An antibody Fv against a bacterial aspartyl protease

The surface this antibody covers on its target, a bacterial aspartyl protease, is a stretch of beta strands with a loop on one side and a helix on the other. It offers nonpolar side chains, exposed backbone and a scattering of charges. Every structure and every effect on binding here is a computed estimate, presumably reasonable but never measured.

The target's sequence: MGITNATLKMKNPVDPSRIFEGIFLVDTGAQYSVLPRRVWEQLGLKPQRTQKFSLADGTVIERPIGSAFVEFKDVESATQVVLGEEGDSAILGVVTLETFGLVMNPFTRELLPAHLML

The starting design, our first lead: VH: QVQLVQSGAEVKKPGASVKVSCKASGYTFTDYYIHWVRQAPGQGLEWMGYIYPDKGLTKYNEKFRGKATMTSDTSASTAYMELSSLRSDDTAVYYCARNEEGIVVPAYWGQGTTVTVSS VL: DIVMTQSPSTLSASVGDRVTITCKASQKINKYLAWYQQKPGKAPKLLISDATTLQSGVPSRFSGSGSGTEFTLTISSLQPDDFATYFCQQYVNTPYTFGQGTKLEIK

Folding the sequences together gives this model.
């Protein structure tokens, strides 16, 4: 089971001096990227709406959704993020990858531009 | 009332440089982005980059890296854009714009500064 | 860079008409799209942000729709003041590219 990580910067879209740089787990099974509480509080992000999620055991939870900038390889991209709990992992999800025009190569498990994917 | 007032029109020869100013009033200058956007005669709009004056944070359209330099003077509530090594195809109207509350999008525009580069 | 393609390039219409302008992105941009109006010799004016959010002071005959890659600006009943050039802009990825514009002319 290969694990893909990416080092990237998250920023507050209305105060880009508030930055978090760290390692995110790339999870192509997750729709939204997830920021742990310590990260989105450091950034000063605010909830814009709530979203219901179903867990594997059928439990339904609600989580706030906010907006962040992601900087990766000199591109700054706007993305919606789950404002997660303290125990949540820092996750880079499909919505954010698509915003960058990136996919994970299933053979090498590297992030590539979608138009170069074979 | 948010207001951006830009410096006057400039006529330059190829090889010269020009520095356009954008003086802000009616809001806290350091709390918002200033975008720079150009429009060549009869053409569409082209985003050049932004500056966030708190600590002078910048992001450039790579096309203009090395051509444009964005700075600000927080004590004067003024943003600047300098264009170097001017060519005839730098002839355009250059706009500054402050972002909308809560989102990055340009919303409050200066009147524009015409820069003409001719032999 | 994300390419924004507007259609039509020019649109002729009469006062009272319903008009529709389309903007297509070369990749998904979610909701991060703005619409601007520009009159000759003037700076652009922001009409709509986040694809559908009407800017304060913009008449309610303007509306935006769409998500992902295709977006539409609609003017439900065209007024004389609406004859102008309209631009879309994506702000999902830097550089924040504009469409080429749609000139709305009086018939």
């Amino acid at each position: 089971m290969g694990i893909t990580n990416a080092t990237l910067k998250m920023k507050n879209p209305v105060d880009p001096s508030r930055i978090f740089e760290g390692i995110f787990l790339v999870d192509t099974g997750a729709q939204y990227s997830v920021l742990p509480r310590r990260v989105w509080e450091q950034l000063g992000l605010k909830p814009q709406r709530t979203q219901k999620f179903s867990l594997a055991d059928g439990t339904v939870i609600e989580r706030p959704i906010g907006s962040a900038f992601v900087e990766f390889k000199d591109v700054e991209s706007a993305t919606q993020v789950v404002l997660g709990e303290e125990g949540d992992s820092a996750i880079l999800g499909v919505v954010t990858l698509e915003t960058f025009g990136l996919v994970m190569n299933p053979f090498t498990r590297e992030l590539l531009p979608a138009h170069l994917m074979l | 009332q948010v207001q951006l007032v830009q410096s006057g029109a400039e006529v330059k020869k190829p090889g010269a440089s020009v520095k356009v100013s954008c003086k802000a009033s009616g809001y806290t200058f350091t709390d918002y982005y200033i975008h720079w956007v150009r429009q060549a005669p009869g053409q569409g709009l082209e985003w050049m980059g932004y500056i966030y004056p708190d600590k002078g944070l910048t992001k450039y359209n790579e096309k203009f890296r090395g051509k444009a330099t964005m700075t600000s003077d927080t004590s004067a509530s003024t943003a600047y854009m300098e264009l170097s090594s001017l060519r005839s195809d730098d002839t355009a109207v250059y706009y500054c714009a402050r972002n909308e509350e809560g989102i990055v999008v340009p919303a409050y525009w200066g009147q524009g500064t015409t820069v003409t580069v001719s032999s | 860079d994300i390419v924004m393609t507007q259609s039509p390039s020019t649109l002729s219409a009469s006062v009272g008409d319903r008009v529709t302008i389309t903007c297509k992105a070369s990749q998904k941009i979610n909701k991060y799209l703005a619409w601007y109006q520009q009159k000759p010799g003037k700076a652009p004016k922001l009409l709509i942000s986040d694809a559908t959010t009407l800017q304060s002071g913009v008449p309610s005959r303007f509306s935006g729709s769409g998500s992902g890659t295709e977006f539409t600006l609609t003017i439900s009943s065209l007024q004389p003041d609406d004859f102008a050039t309209y631009f879309c802009q994506q702000y999902v990825n830097t550089p924040y590219t504009f469409g080429q514009g749609t000139k709305l002319e009086i018939k």

Binder residues carry H: for the heavy chain or L: for the light chain, and target residues have no prefix. Numbering runs sequentially along each chain and follows no antibody convention.

1. Would H:Y33W + H:D54G make the binder better? Probably, yes. In CDR-H1, the tyrosine hydrogen-bonds to the backbone of P13 and rests on P16; tryptophan bonds to the backbone of V14 instead and spreads over V14, P16 and F69. In CDR-H2, glycine removes a negative charge from beside the target's D15, which plausibly relieves repulsion. Either replacement could account for the gain, and both pass into the current lead.

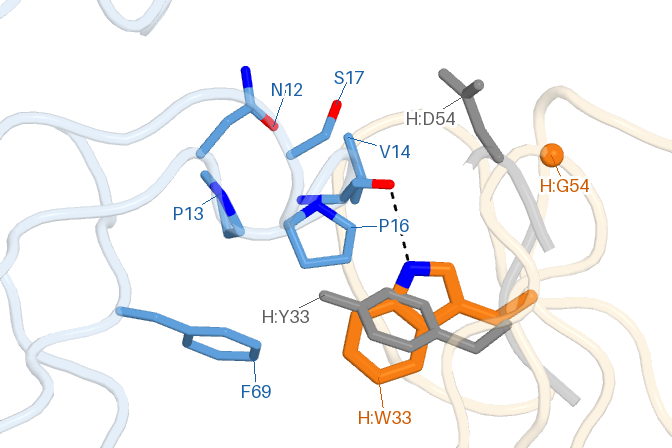
H:Y33W + H:D54G near P13, V14, P16 and F69, with old side chains in gray, new ones in orange and target residues in blue. Only one of the repeated predictions is pictured each time, with dashes for its possible hydrogen bonds; the discussion ignores those that don't recur across predictions.

2. Can the L:N30L + L:V92H variant out-bind the current lead? No, it is predicted to fall far short. L:N30 only grazes the target, but L:V92 in CDR-L3 makes backbone hydrogen bonds to S77 and A78 while fitting against A78 and T99. A bulkier, more polar histidine may disturb that pairing, though the variant cannot be placed reliably enough to tell.

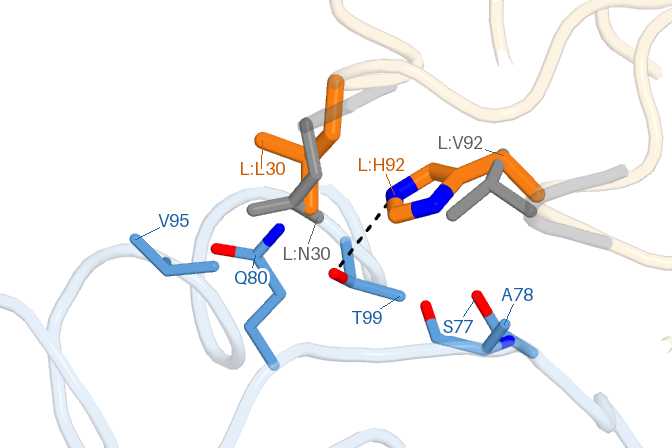
L:V92H + L:N30L with S77, A78, Q80, V95 and T99.

3. Is L:K31N + L:Y32T + L:Y91M a gain-of-affinity change? No, it sharply reduces predicted affinity, and no dependable complex emerges. L:Y32 in CDR-L1 has the most to lose: it lies across S67, A78, T79 and Q80, hydrogen-bonding to S67 and the backbone of T79 and Q80. Threonine is probably too short to cover that patch, although the other replacements, beside Q80 and A78, may contribute.

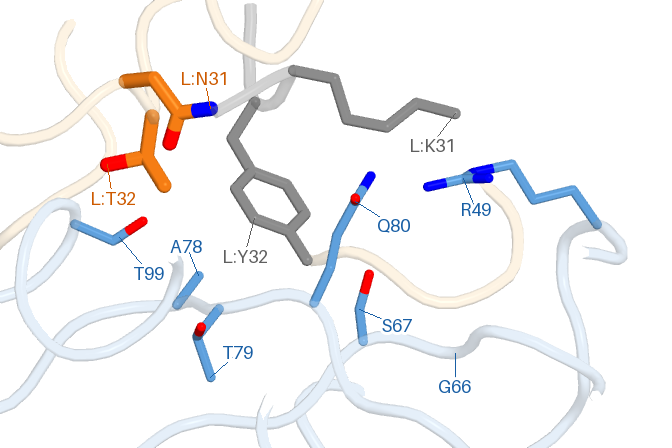
L:Y32T + L:K31N with R49, S67, A78, T79 and Q80.

4. After L:K31I, does the binder hold the target more or less avidly? Far more avidly, the prediction says. The lysine leans on Q80 but brings its positive charge close to R49. Isoleucine keeps the Q80 contact without the charge, so relief of repulsion is the likely explanation, even though some packing is lost elsewhere. This variant becomes the current lead.

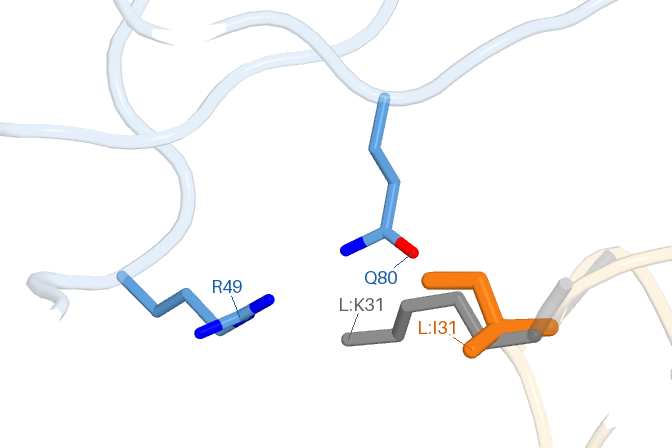
L:K31I beside R49 and Q80.

5. Does H:K55H render the binder less effective? No, it is modelled as about equally effective. Lysine and histidine both touch S17 from CDR-H2, so the local contact is preserved. Elsewhere H:V104 gains contact with F69 as H:Y52 loses contact with D15. The current lead keeps its lysine.

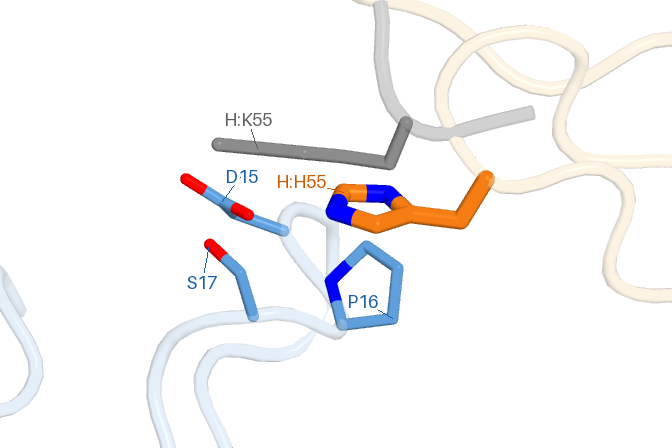
H:K55H near D15, P16 and S17.

6. True or false: compared with the current lead, H:N99T + L:Y32F + L:Y91G changes binding very little. False; predicted binding deteriorates badly, leaving the binder's position uncertain. Phenylalanine lacks the hydroxyl with which L:Y32 can bond to the strands. H:N99 and L:Y91 hardly reach the target, but exchanging a large ring for glycine could remove support from the binder's own loops. This step alone cannot separate those possibilities.

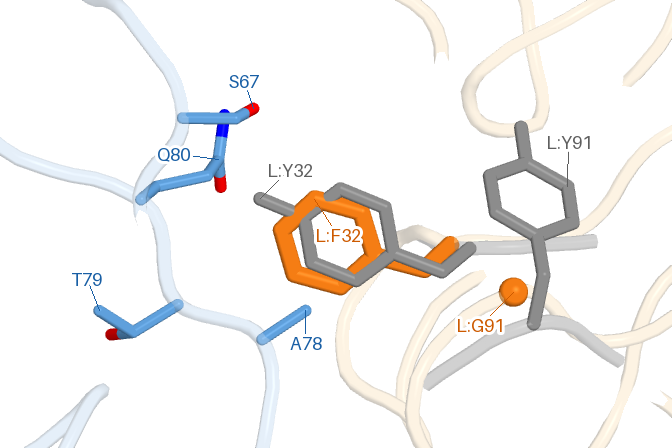
L:Y32F + L:Y91G with S67, A78, T79 and Q80.

7. Would H:W33L make the binder better? Probably, yes, and it joins the current lead. Leucine retains only the packing on P16, giving up tryptophan's contacts with V14 and F69. Around it, however, H:Y52 gains a hydrogen bond to D15, H:L57 reaches S17 and H:V104 meets F69. Perhaps the smaller side chain lets its neighbours settle closer.

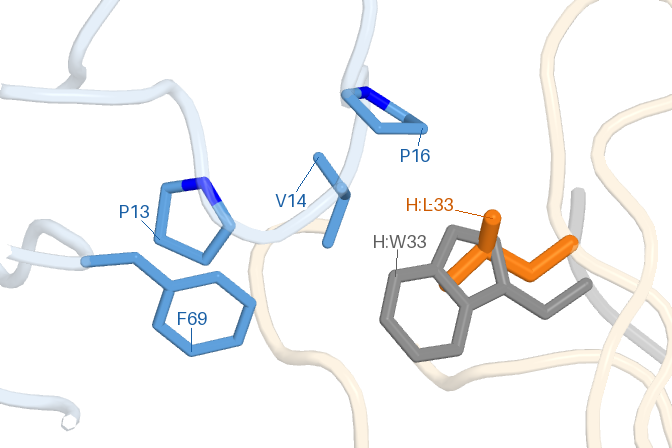
H:W33L among P13, V14, P16 and F69.

8. Can H:G102Q + L:Y32V + L:N93D out-bind the current lead? No, its computed binding is far poorer, with no trustworthy arrangement of the partners. Valine cannot span the strands as the L:Y32 ring does, and aspartate puts a charge where L:N93 hydrogen-bonds to S77. Glutamine also adds bulk to CDR-H3 near V14 and Q48. Any of these could hurt.

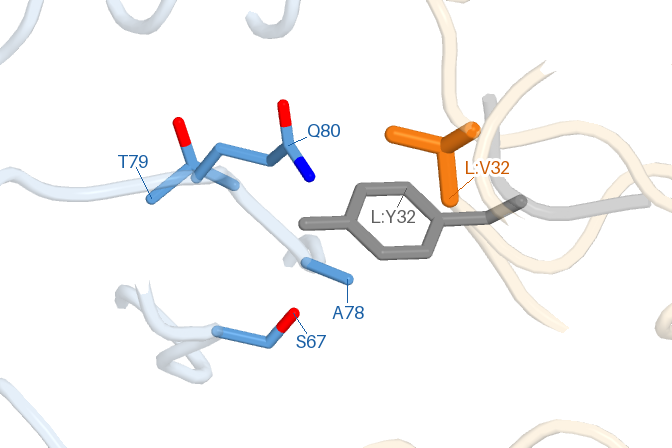
L:Y32V facing S67, A78, T79 and Q80.

9. Is H:L33F + H:L57K + H:V104I a gain-of-affinity combination? No, predicted affinity is essentially unchanged. Phenylalanine adds V14 to the P16 contact, and isoleucine sits on F69 as valine does. The new lysine still touches P16 but leaves S17 and approaches the like-charged K11, while H:Y52 lets go of D15. Gains and losses may cancel, and none of these replacements is kept.

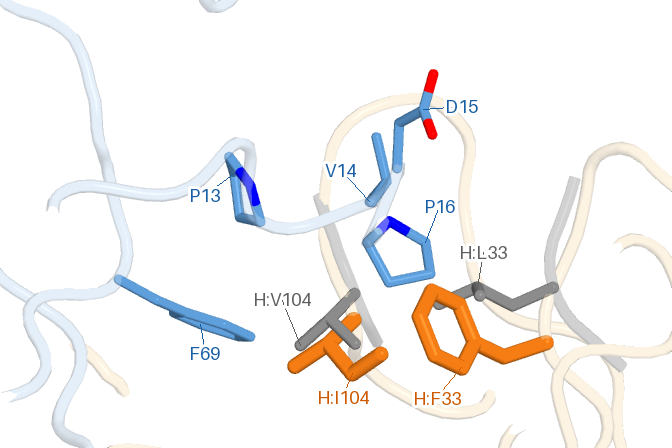
H:L33F + H:V104I with V14, D15, P16 and F69.

10. After H:I103L + L:Y32D, does the binder hold on more or less avidly? Much less avidly, by prediction, and no clear binding mode remains. The H:I103 replacement is conservative and lies at the fringe of the interface, near V14 and Q48. Suspicion therefore falls on the aspartate, which trades a broad ring over A78 and T79 for a short, charged group that is costly to bury.

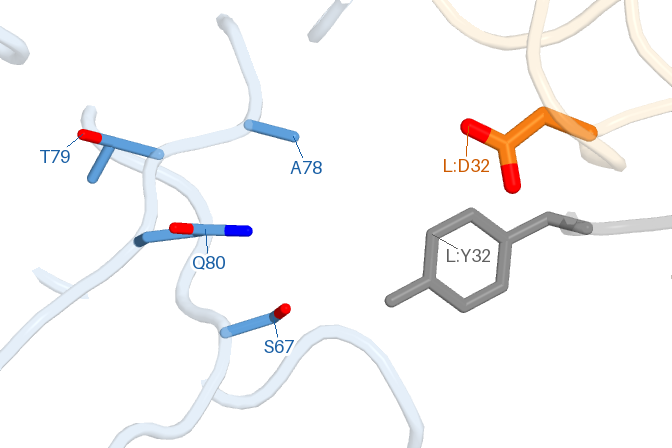
L:Y32D with S67, A78, T79 and Q80.

11. Does H:L33R render the binder less effective? Yes, it is expected to bind less well. Arginine hydrogen-bonds to the backbone of P13 and V14 and touches V14, but abandons leucine's contact with P16. The new bonds apparently fail to repay the lost nonpolar packing and the cost of drawing a charge out of water.

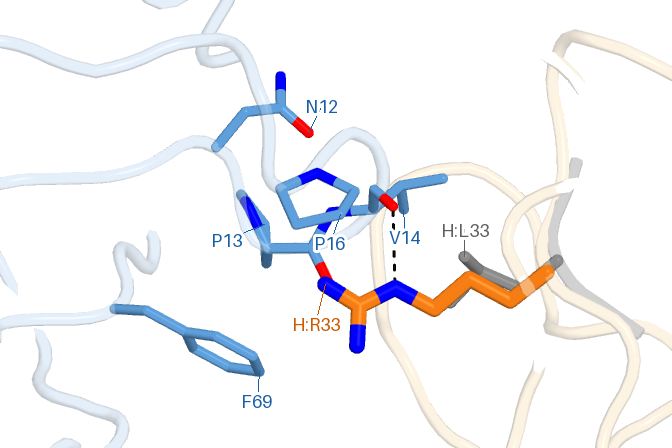
H:L33R near P13, V14, P16 and F69.

12. True or false: compared with the current lead, H:L33Y + H:Y50L + L:Y32F changes binding very little. False; modelled binding improves, and all three are carried forward. H:Y33 keeps the P16 contact, adds V14 and hydrogen-bonds to the backbone of P13. H:Y50 only skims P16, and its successor makes no lasting contact. L:F32 loses the tyrosine's hydrogen bonds yet still covers S67, A78 and T79. We cannot divide the credit, but phenylalanine is evidently tolerated here, which suggests that its companions in step 6 matter to that loss.

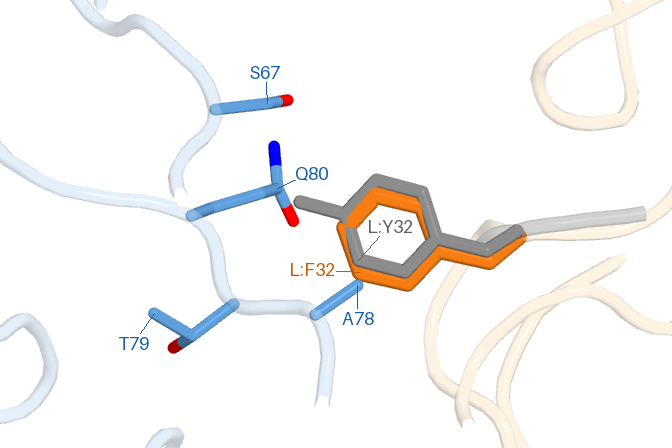
L:Y32F against S67, A78, T79 and Q80.

13. Would H:Y33F make the binder better? Probably not; the prediction looks worse. The ring still lies on V14 and P16, but without a hydroxyl it cannot bond to the backbone of P13. Since no other contact changes, this step is good evidence that the hydrogen bond helps when the packing is also in place. The tyrosine stays.

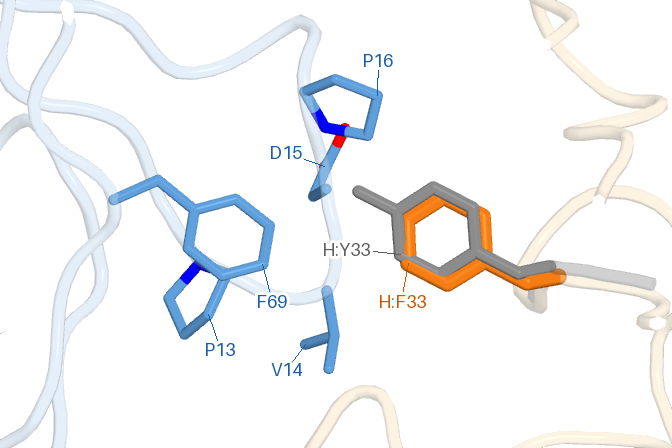
H:Y33F beside P13, V14, P16 and F69.

14. Can H:Y33R + H:G54D + H:V104I out-bind the current lead? No, it is computed to trail by a wide margin. Arginine keeps the bond to P13 and reaches F69 but stops packing on V14 and P16, while aspartate restores the negative charge beside D15. Isoleucine holds F69 and adds P13. Steps 11 and 1 make the charged replacements the likelier causes, though neither is isolated here.

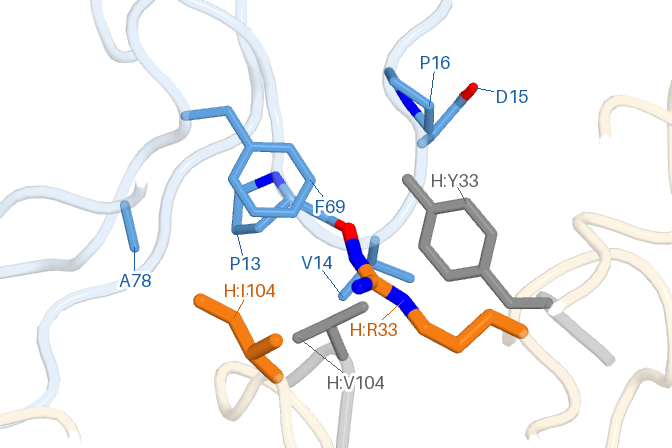
H:Y33R + H:V104I with P13, V14, D15, P16 and F69.

15. Is H:Y52F + H:G102W + L:F32D a gain-of-affinity change? No, expected affinity drops steeply, and the new contacts are too uncertain to read. In the current lead, H:Y52 rests on D15 and P16, which phenylalanine could plausibly do too. Tryptophan may crowd CDR-H3 near V14 and Q48, and aspartate again takes the ring away from S67, A78 and T79.

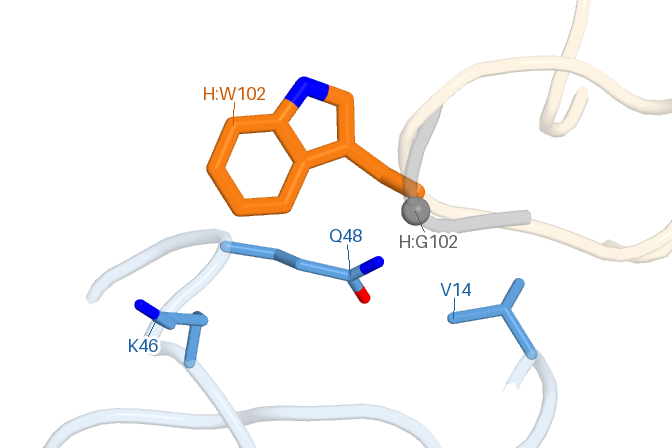
H:G102W, laid onto the earlier design's pose, with V14, K46 and Q48.

16. After L:N30F + L:F32Y + L:Y96N, does the binder grip more or less avidly? Apparently neither; predicted binding looks unchanged. L:F30 packs on V95 and T99 in the helix, which asparagine scarcely reaches, and L:Y32 regains its hydrogen bonds to the strands. Meanwhile L:Y96N gives up a faint touch on F69, and L:N93 loses its hold on S77. These changes may offset one another, and the current lead stands.

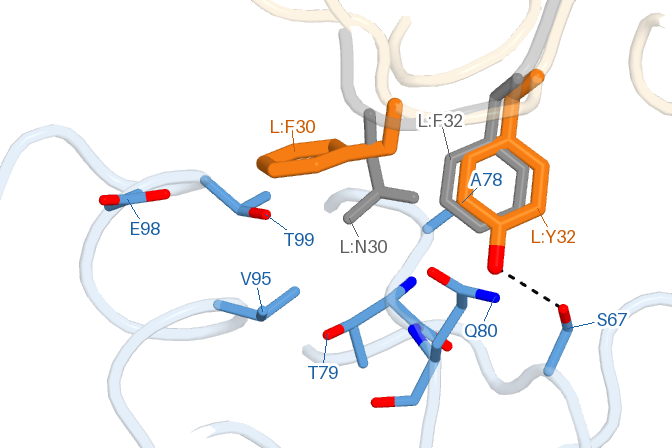
L:F32Y + L:N30F with S67, A78, T79, Q80, V95 and T99.

The best design overall is the one from step 12. It differs from the start by H:Y50L + H:D54G + L:K31I + L:Y32F and is predicted to bind far better, with a confidently modelled interface.

Its sequence: VH: QVQLVQSGAEVKKPGASVKVSCKASGYTFTDYYIHWVRQAPGQGLEWMGLIYPGKGLTKYNEKFRGKATMTSDTSASTAYMELSSLRSDDTAVYYCARNEEGIVVPAYWGQGTTVTVSS VL: DIVMTQSPSTLSASVGDRVTITCKASQKINIFLAWYQQKPGKAPKLLISDATTLQSGVPSRFSGSGSGTEFTLTISSLQPDDFATYFCQQYVNTPYTFGQGTKLEIK

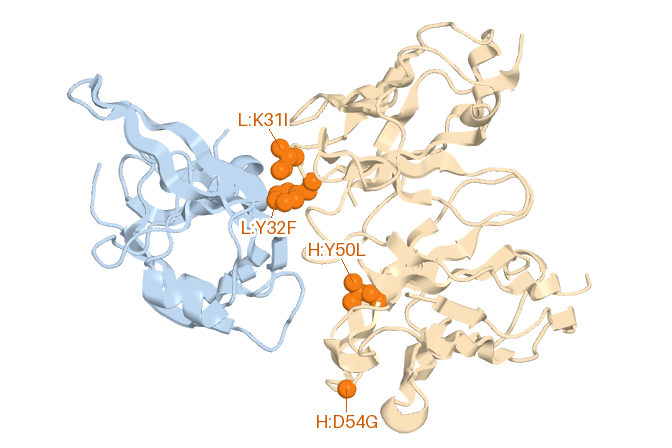
The whole final complex, with the target in pale blue, the binder in pale orange and the side chains that differ from the start as orange spheres.

So what does this target want from a binder? On the strands, the predictions favor an aromatic ring at L:32, either phenylalanine or tyrosine, over S67, A78 and T79. Every variant without that ring fares far worse, although each carries other replacements too. Next door at L:31, they favor uncharged isoleucine against Q80. On the target's loop, they favor a side chain at H:33 that packs on P16: leucine does better than tryptophan, and tyrosine, which also bonds to the backbone of P13, does better than phenylalanine.

Around these positions, L:V92 pairs with the backbone of A78, L:N93 bonds to S77, H:Y52 and H:L57 cover P16, and H:V104 meets F69. Salt bridges join H:K59 to E76 and L:K28 to E98. None of these supporting residues is tested alone.

The predictions disfavor a positive charge at L:31 near R49, arginine at H:33 and, less directly, a negative charge at H:54 near D15. They also suggest caution with added bulk at L:92 or H:102 and with losing the ring at L:91, changes seen only in combinations that fare badly. Overall, they favor keeping the nonpolar patches covered and like charges apart over simply adding contacts.